User: What surface does the binder cover on this target, a DUF1064 domain-containing protein from a marine sediment metagenome?

Target: MNGKKKYRNTPTYYNGLRFDSKAEGARAQELDMQKHVGAILFWLPQVTFRLGCAENKYRVDFLVVTKEGVRAEDVKGMETAKFKRDKKLWKAYGPCDLWIVRRQAKGWKMDIVEPSNTGQA

Starting minibinder: MSEKMKQLFKEVYKTLKKLIEKAIEEKDYKKVKEYLEILKTVAELFPESKEFAKEVIKEVEESLKK

In silico complex, binder last:
Amino acid sequence: MNGKKKYRNTPTYYNGLRFDSKAEGARAQELDMQKHVGAILFWLPQVTFRLGCAENKYRVDFLVVTKEGVRAEDVKGMETAKFKRDKKLWKAYGPCDLWIVRRQAKGWKMDIVEPSNTGQA
Amino acid sequence: MSEKMKQLFKEVYKTLKKLIEKAIEEKDYKKVKEYLEILKTVAELFPESKEFAKEVIKEVEESLKK
Repeated sequence: MNGKKKYRNTPTYYNGLRFDSKAEGARAQELDMQKHVGAILFWLPQVTFRLGCAENKYRVDFLVVTKEGVRAEDVKGMETAKFKRDKKLWKAYGPCDLWIVRRQAKGWKMDIVEPSNTGQA
Repeated sequence: MSEKMKQLFKEVYKTLKKLIEKAIEEKDYKKVKEYLEILKTVAELFPESKEFAKEVIKEVEESLKK
């Protein structure tokens, strides 16, 4: 029987919300600090988008709202076949930029997926 | 508003509704208030999105009155 700990994920809790990893929880704390100092207006956890058709669902870890606009964030981003497909779908159909956020020893590294909606808007 | 922006705000309001409903279920009325303030902020900052919030605002307010 495959146990729940096969992948060694440790749930993390922050502000009454459950996150699937310590990195996601740490990012939520980082975003709350950014909200406190006014760098962002607010954020929402676990927003699901339909990319192209109803069957292509993609849940981002965070949706972040600023005075300049809206971005999505996904913490981690192992380069699996599913993730590579989801990036292509986001690029074609995403409503805003998607930041692929990876925790570093000090701080965060972001890789930005810009959707091709500049010609479709 | 573009179709992609319409989709974005539909998902924002849908997510806010889910968060508010969960907070009501858990009787966490501090979070209910926080999420309602966010919902109103989105509507104020992005007035063209208000049409997508209409049913969500009505349903949440009715749930809070009972």

Expert: It covers a largely hydrophobic stretch of the target's strands, including Phe42, Leu44, Val47 and Phe49, and reaches loops at Asn15 and Pro95. Two binder helices supply most of the contacts. All structures and binding changes here are computed predictions, not experimental observations.

User: Each variant builds on the best design so far, the incumbent. What does threonine 41 to tyrosine do in the binder's second helix?

Expert: It is predicted to impair binding. Thr41 only grazes the target's Phe42. The tyrosine variant has no reliable pose, so contacts cannot explain the loss.

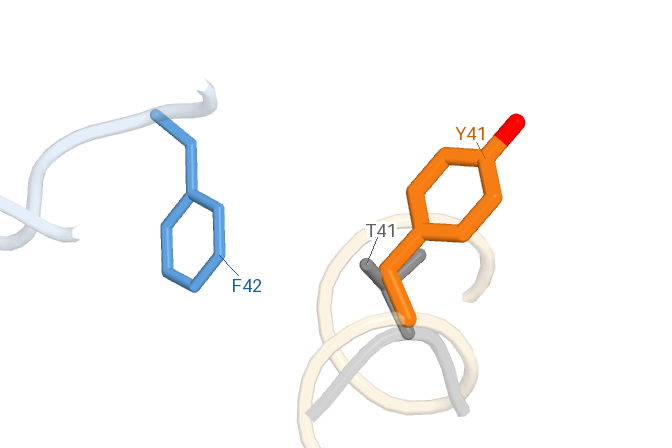
Threonine 41 to tyrosine near target Phe42, with the old side chain gray, the new one orange and target residues blue. Only one of the repeated predictions is pictured each time, with dashes for its possible hydrogen bonds; the text follows the consensus of the predictions, so the two can differ.

User: And alanine 23 to phenylalanine, in the first helix?

Expert: This is predicted to boost binding greatly, and the variant becomes the incumbent. Ala23 has no lasting contact, whereas the ring lies against the target's Gly16 and Leu17, probably covering surface that a methyl group cannot reach. Elsewhere, binder Lys22 gains a hydrogen bond to Gly16's backbone, Lys31 settles against target Asn15, and Glu11 forms a salt bridge with target Arg50.

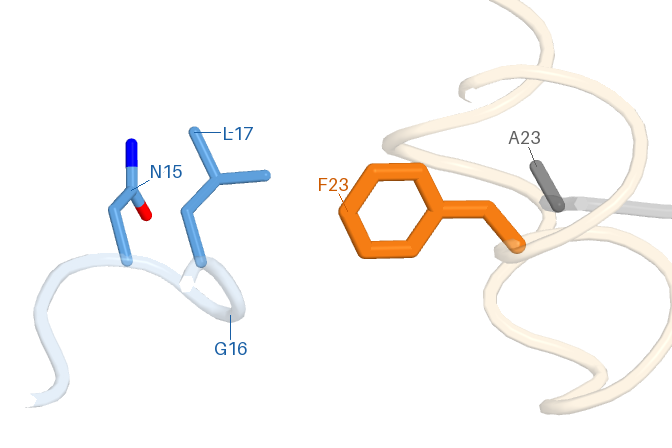
Alanine 23 to phenylalanine, with target Asn15, Gly16 and Leu17.

User: What about threonine 15 to tyrosine, in the same helix?

Expert: The replacement is predicted to impair binding severely. Thr15 rests on the target's Val47; tyrosine instead meets Leu44 and Pro45, hydrogen bonding to the latter's backbone. The binder shifts, losing its Glu11 salt bridge and Leu19's contact with Pro45. Despite new contacts, the ring seems too large for the original fit.

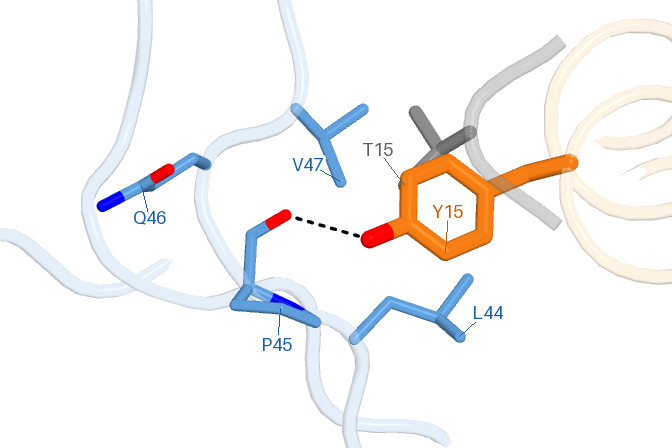
Threonine 15 to tyrosine, with target Leu44, Pro45 and Val47.

User: Next door, how does leucine 16 to glycine fare?

Expert: It is predicted to diminish binding. Binder Leu16 sits against the target's Leu44, and glycine has no side chain to fill that space. Its flexibility may also weaken the helix.

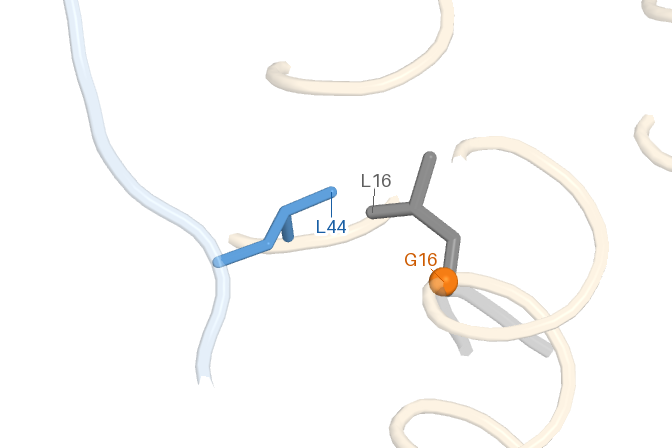
Leucine 16 to glycine, with target Leu44.

User: What follows from lysine 31 to serine, in the second helix?

Expert: Binding is predicted to diminish sharply. Lys31 lies along the target's Asn15 and hydrogen bonds to its backbone. Serine, apparently too short, keeps neither interaction, and the binder's Glu11 salt bridge also disappears.

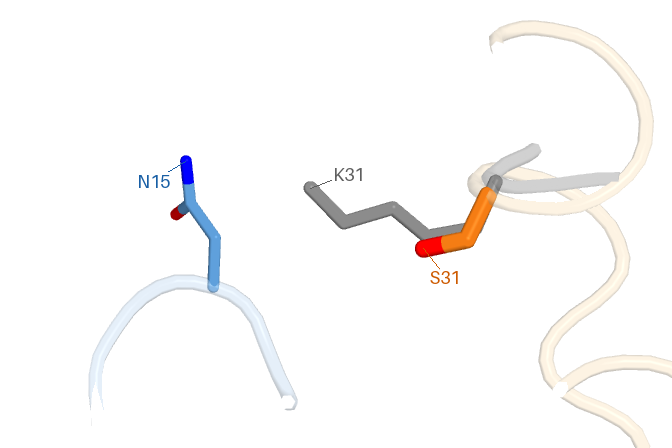
Lysine 31 to serine, with target Asn15.

User: A turn further on, tyrosine 35 to arginine?

Expert: That is predicted to impair binding. Binder Tyr35 contacts the target's Leu44, while arginine merely brushes Leu17. Binder Phe23 also loses Leu17, and Lys31 its hydrogen bond, suggesting that the tyrosine ring supports its neighbours.

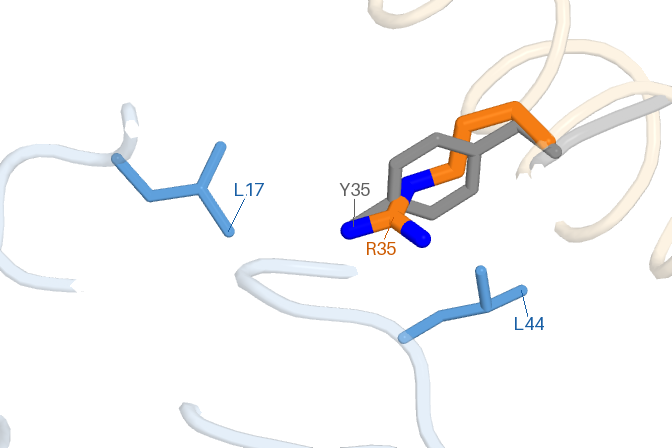
Tyrosine 35 to arginine, with target Leu17 and Leu44.

User: Early in the first helix, what does lysine 4 to phenylalanine do?

Expert: It is predicted to leave binding about unchanged, so the incumbent stays. Both side chains lean on the target's Tyr93 and Pro95, but only lysine hydrogen bonds to Asn117's backbone. The ring's nonpolar surface may offset that loss.

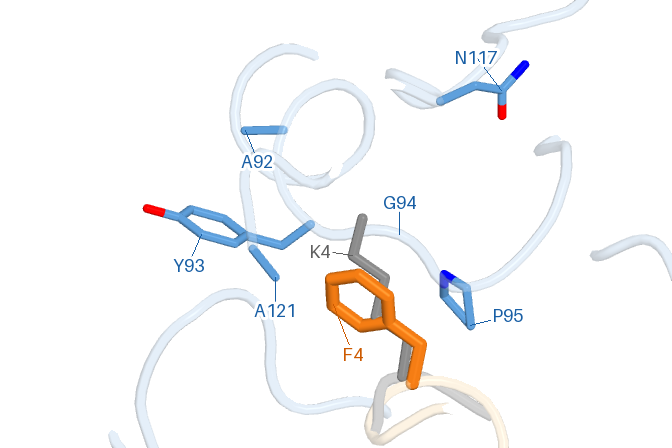
Lysine 4 to phenylalanine, with target Tyr93, Pro95 and Asn117.

User: And lysine 4 to arginine?

Expert: Arginine is predicted to improve binding and is carried forward. It retains the contacts with target Tyr93 and Pro95, trading the Asn117 hydrogen bond for bonds to the backbone of Ala92 and Gly94. Its broad guanidinium group can serve several carbonyl oxygens at once, which may explain the gain.

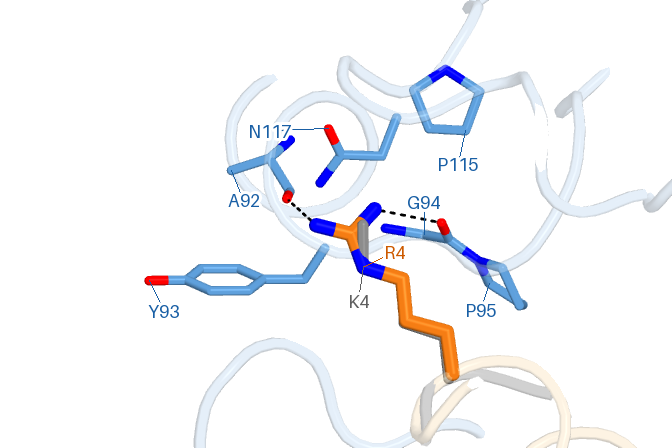
Lysine 4 to arginine, with target Ala92, Tyr93, Gly94 and Pro95.

User: What about serine 2 to tyrosine, just before that helix?

Expert: It is predicted to impair binding heavily. Neither residue holds a contact with the target, so the interface offers no explanation.

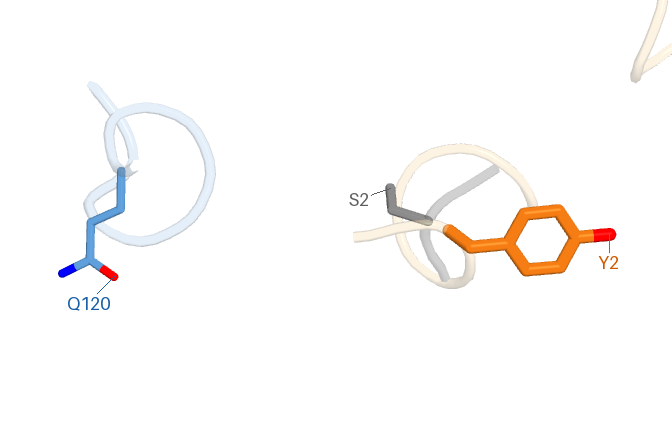
Serine 2 to tyrosine, with target Gln120.

User: Within the first helix, glutamate 11 to glutamine?

Expert: Predicted binding stays much the same, and Glu11 remains. Glutamate touches the target's Thr48 and pairs with Arg50; neutral glutamine gives up the salt bridge but touches both Thr48 and Phe49. The charge therefore appears dispensable.

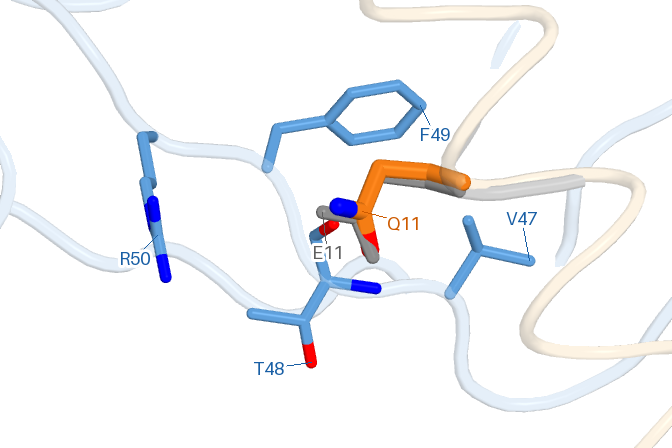
Glutamate 11 to glutamine, with target Thr48, Phe49 and Arg50.

User: How does serine 2 to histidine compare?

Expert: This is predicted to diminish binding, though less than tyrosine. Again, neither residue makes a persistent target contact. Serine often caps the start of a helix, a job both rings might do poorly, but that is conjecture.

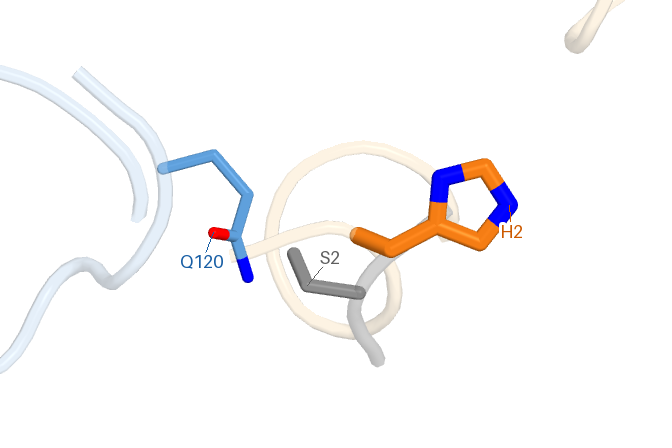
Serine 2 to histidine, with target Gln120.

User: What happens with valine 12 to alanine, in the first helix?

Expert: The smaller residue is predicted to impair binding. Val12 presses on the target's Leu44, while alanine scarcely reaches Leu44 or Leu63. Binder Tyr35 loses Leu44 too. A new hydrogen bond from binder Lys31 to target Asn15 apparently cannot repay the looser packing.

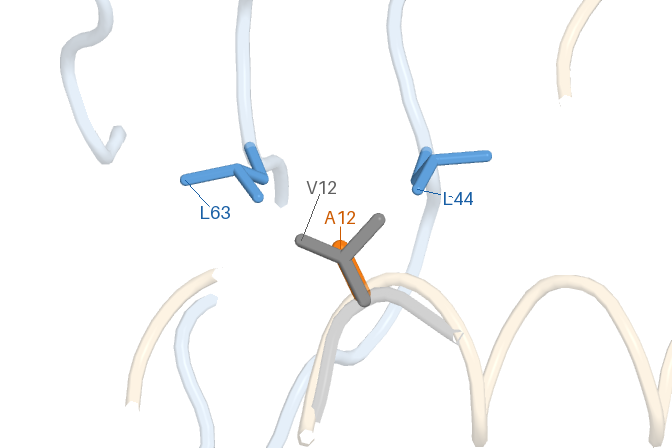
Valine 12 to alanine, with target Leu44 and Leu63.

User: And threonine 15 to valine?

Expert: Binding is predicted to hold roughly steady, so Thr15 is kept. Valine has nearly the same shape and also rests on the target's Val47, although binder Leu8 loses touch with target Pro95. Taken with the tyrosine variant, this suggests that size matters more here than a hydroxyl.

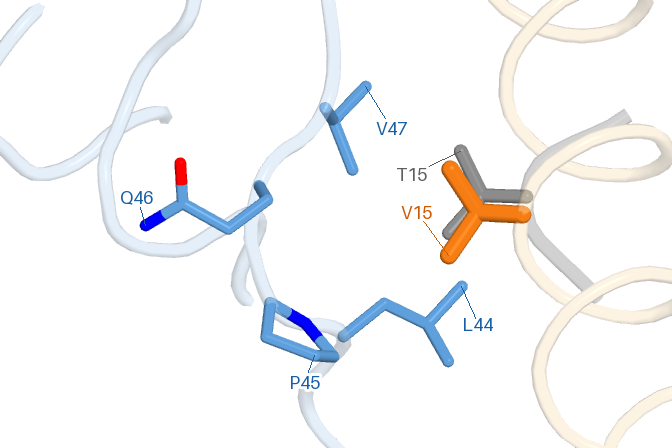
Threonine 15 to valine, with target Leu44, Pro45 and Val47.

User: In the second helix, what does isoleucine 38 to aspartate do?

Expert: It is predicted to boost binding, giving a new incumbent. Aspartate keeps isoleucine's contact with the target's Phe42 and adds a salt bridge to its Lys35, the likeliest source of the gain. Other contacts rearrange: binder Gln7 and Glu11 pick up target Phe49, while binder Tyr35 leaves Leu44 and Phe46 leaves Val65.

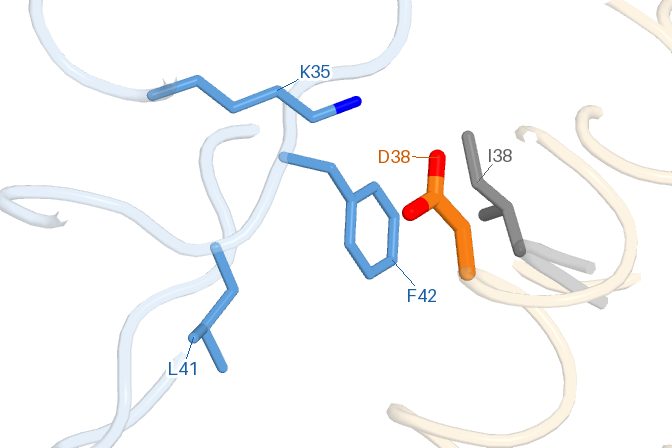
Isoleucine 38 to aspartate, with target Lys35, Leu41 and Phe42.

User: From there, aspartate 38 to proline?

Expert: Proline is predicted to diminish binding. It still touches the target's Phe42 but cannot pair with Lys35, and binder Phe46 loses target Val70. Lacking a backbone amide hydrogen, proline may also distort the helix.

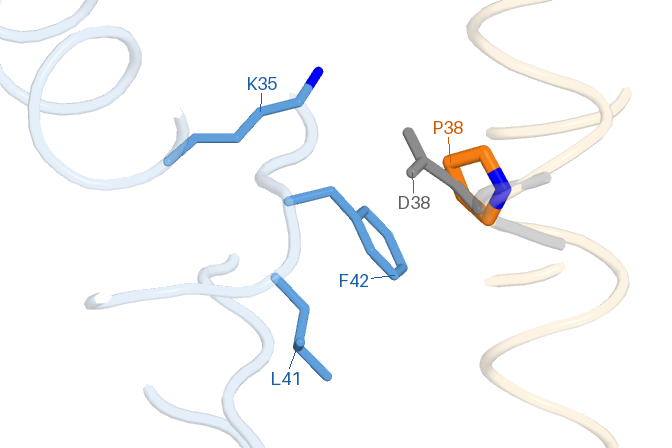
Aspartate 38 to proline, with target Lys35 and Phe42.

User: In the loop after that helix, phenylalanine 46 to glutamate?

Expert: This replacement is predicted to impair binding. Phe46 covers the target's Gly69 and Val70, where glutamate finds no stable contact, plausibly because its charge prefers water. Some packing appears elsewhere, but binder Gln7 loses both target Phe49 and its hydrogen bond to Arg50's backbone.

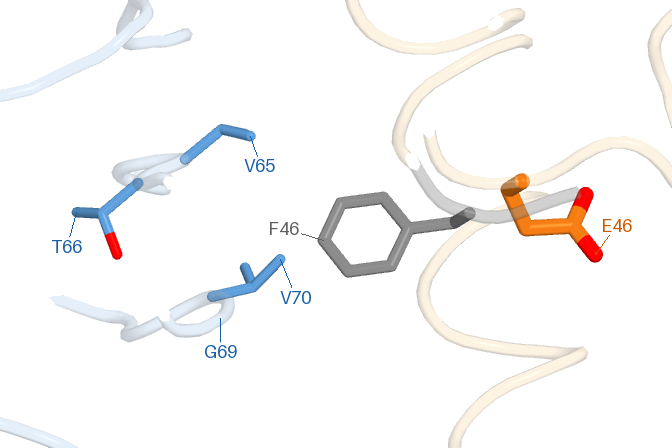
Phenylalanine 46 to glutamate, with target Val65, Gly69 and Val70.

User: What of methionine 5 to glutamine, in the first helix?

Expert: It is predicted to have little effect on binding and is not adopted. Methionine skims the target's Pro95, and glutamine skims Thr118 and Gly119. Binder Leu8 and Phe9 gain some packing, but position 5 itself looks peripheral.

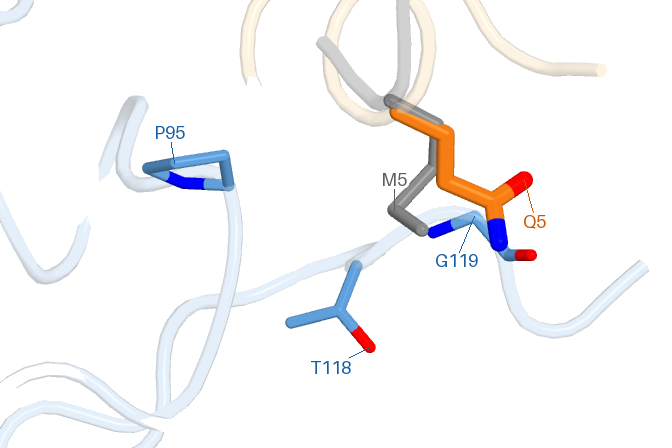
Methionine 5 to glutamine, with target Pro95, Thr118 and Gly119.

User: And leucine 8 to glycine, a turn along?

Expert: Binding is predicted to diminish. Leu8 nestles among the target's Phe49, Leu63, Val70 and Pro95; glycine only grazes Leu63 and Pro95, probably leaving a hydrophobic gap. Binder Phe9 and Val12 gain contacts, but Gln7 loses target Phe49 and Arg50, and Phe46 loses Val70.

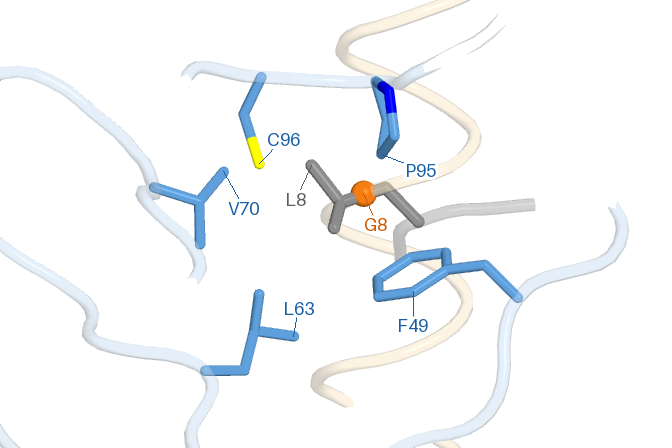
Leucine 8 to glycine, with target Phe49, Leu63, Val70 and Pro95.

User: Which design comes out best overall?

Expert: The one combining alanine 23 to phenylalanine, lysine 4 to arginine and isoleucine 38 to aspartate. Together they are predicted to improve binding greatly over the start, with a confidently modelled interface.

Its sequence: MSERMKQLFKEVYKTLKKLIEKFIEEKDYKKVKEYLEDLKTVAELFPESKEFAKEVIKEVEESLKK

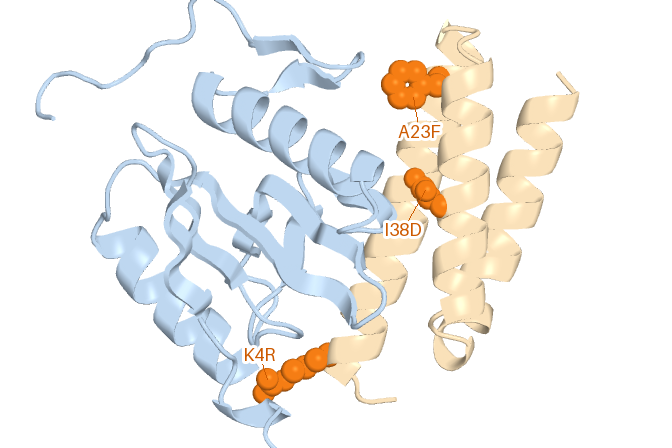
The final complex, with the target pale blue, the binder pale orange and side chains that differ from the start as orange spheres.

User: So what does this target want from a binder?

Expert: The predictions favor a nonpolar centre: binder Leu8 among the target's Phe49, Leu63, Val70 and Pro95, and Val12 and Leu16 on Leu44. Position 15 suits a compact, branched residue against target Val47. Aromatic rings suit the flanks, with binder Phe23 on Gly16 and Leu17, and Phe46 on Gly69 and Val70.

Around these, the predictions favor well-placed polar groups: binder Arg4 at the backbone of target Ala92 and Gly94, a long Lys31 beside Asn15, and Asp38 opposite Lys35. Binder positions 5 and 11 tolerate glutamine.

They disfavor shrinking binder residues 8, 12, 16 or 31, and placing tyrosine at 15 or 41, arginine at 35, proline at 38 or glutamate at 46. Ser2 is also best left without a bulky ring, although it makes no steady contact with the target.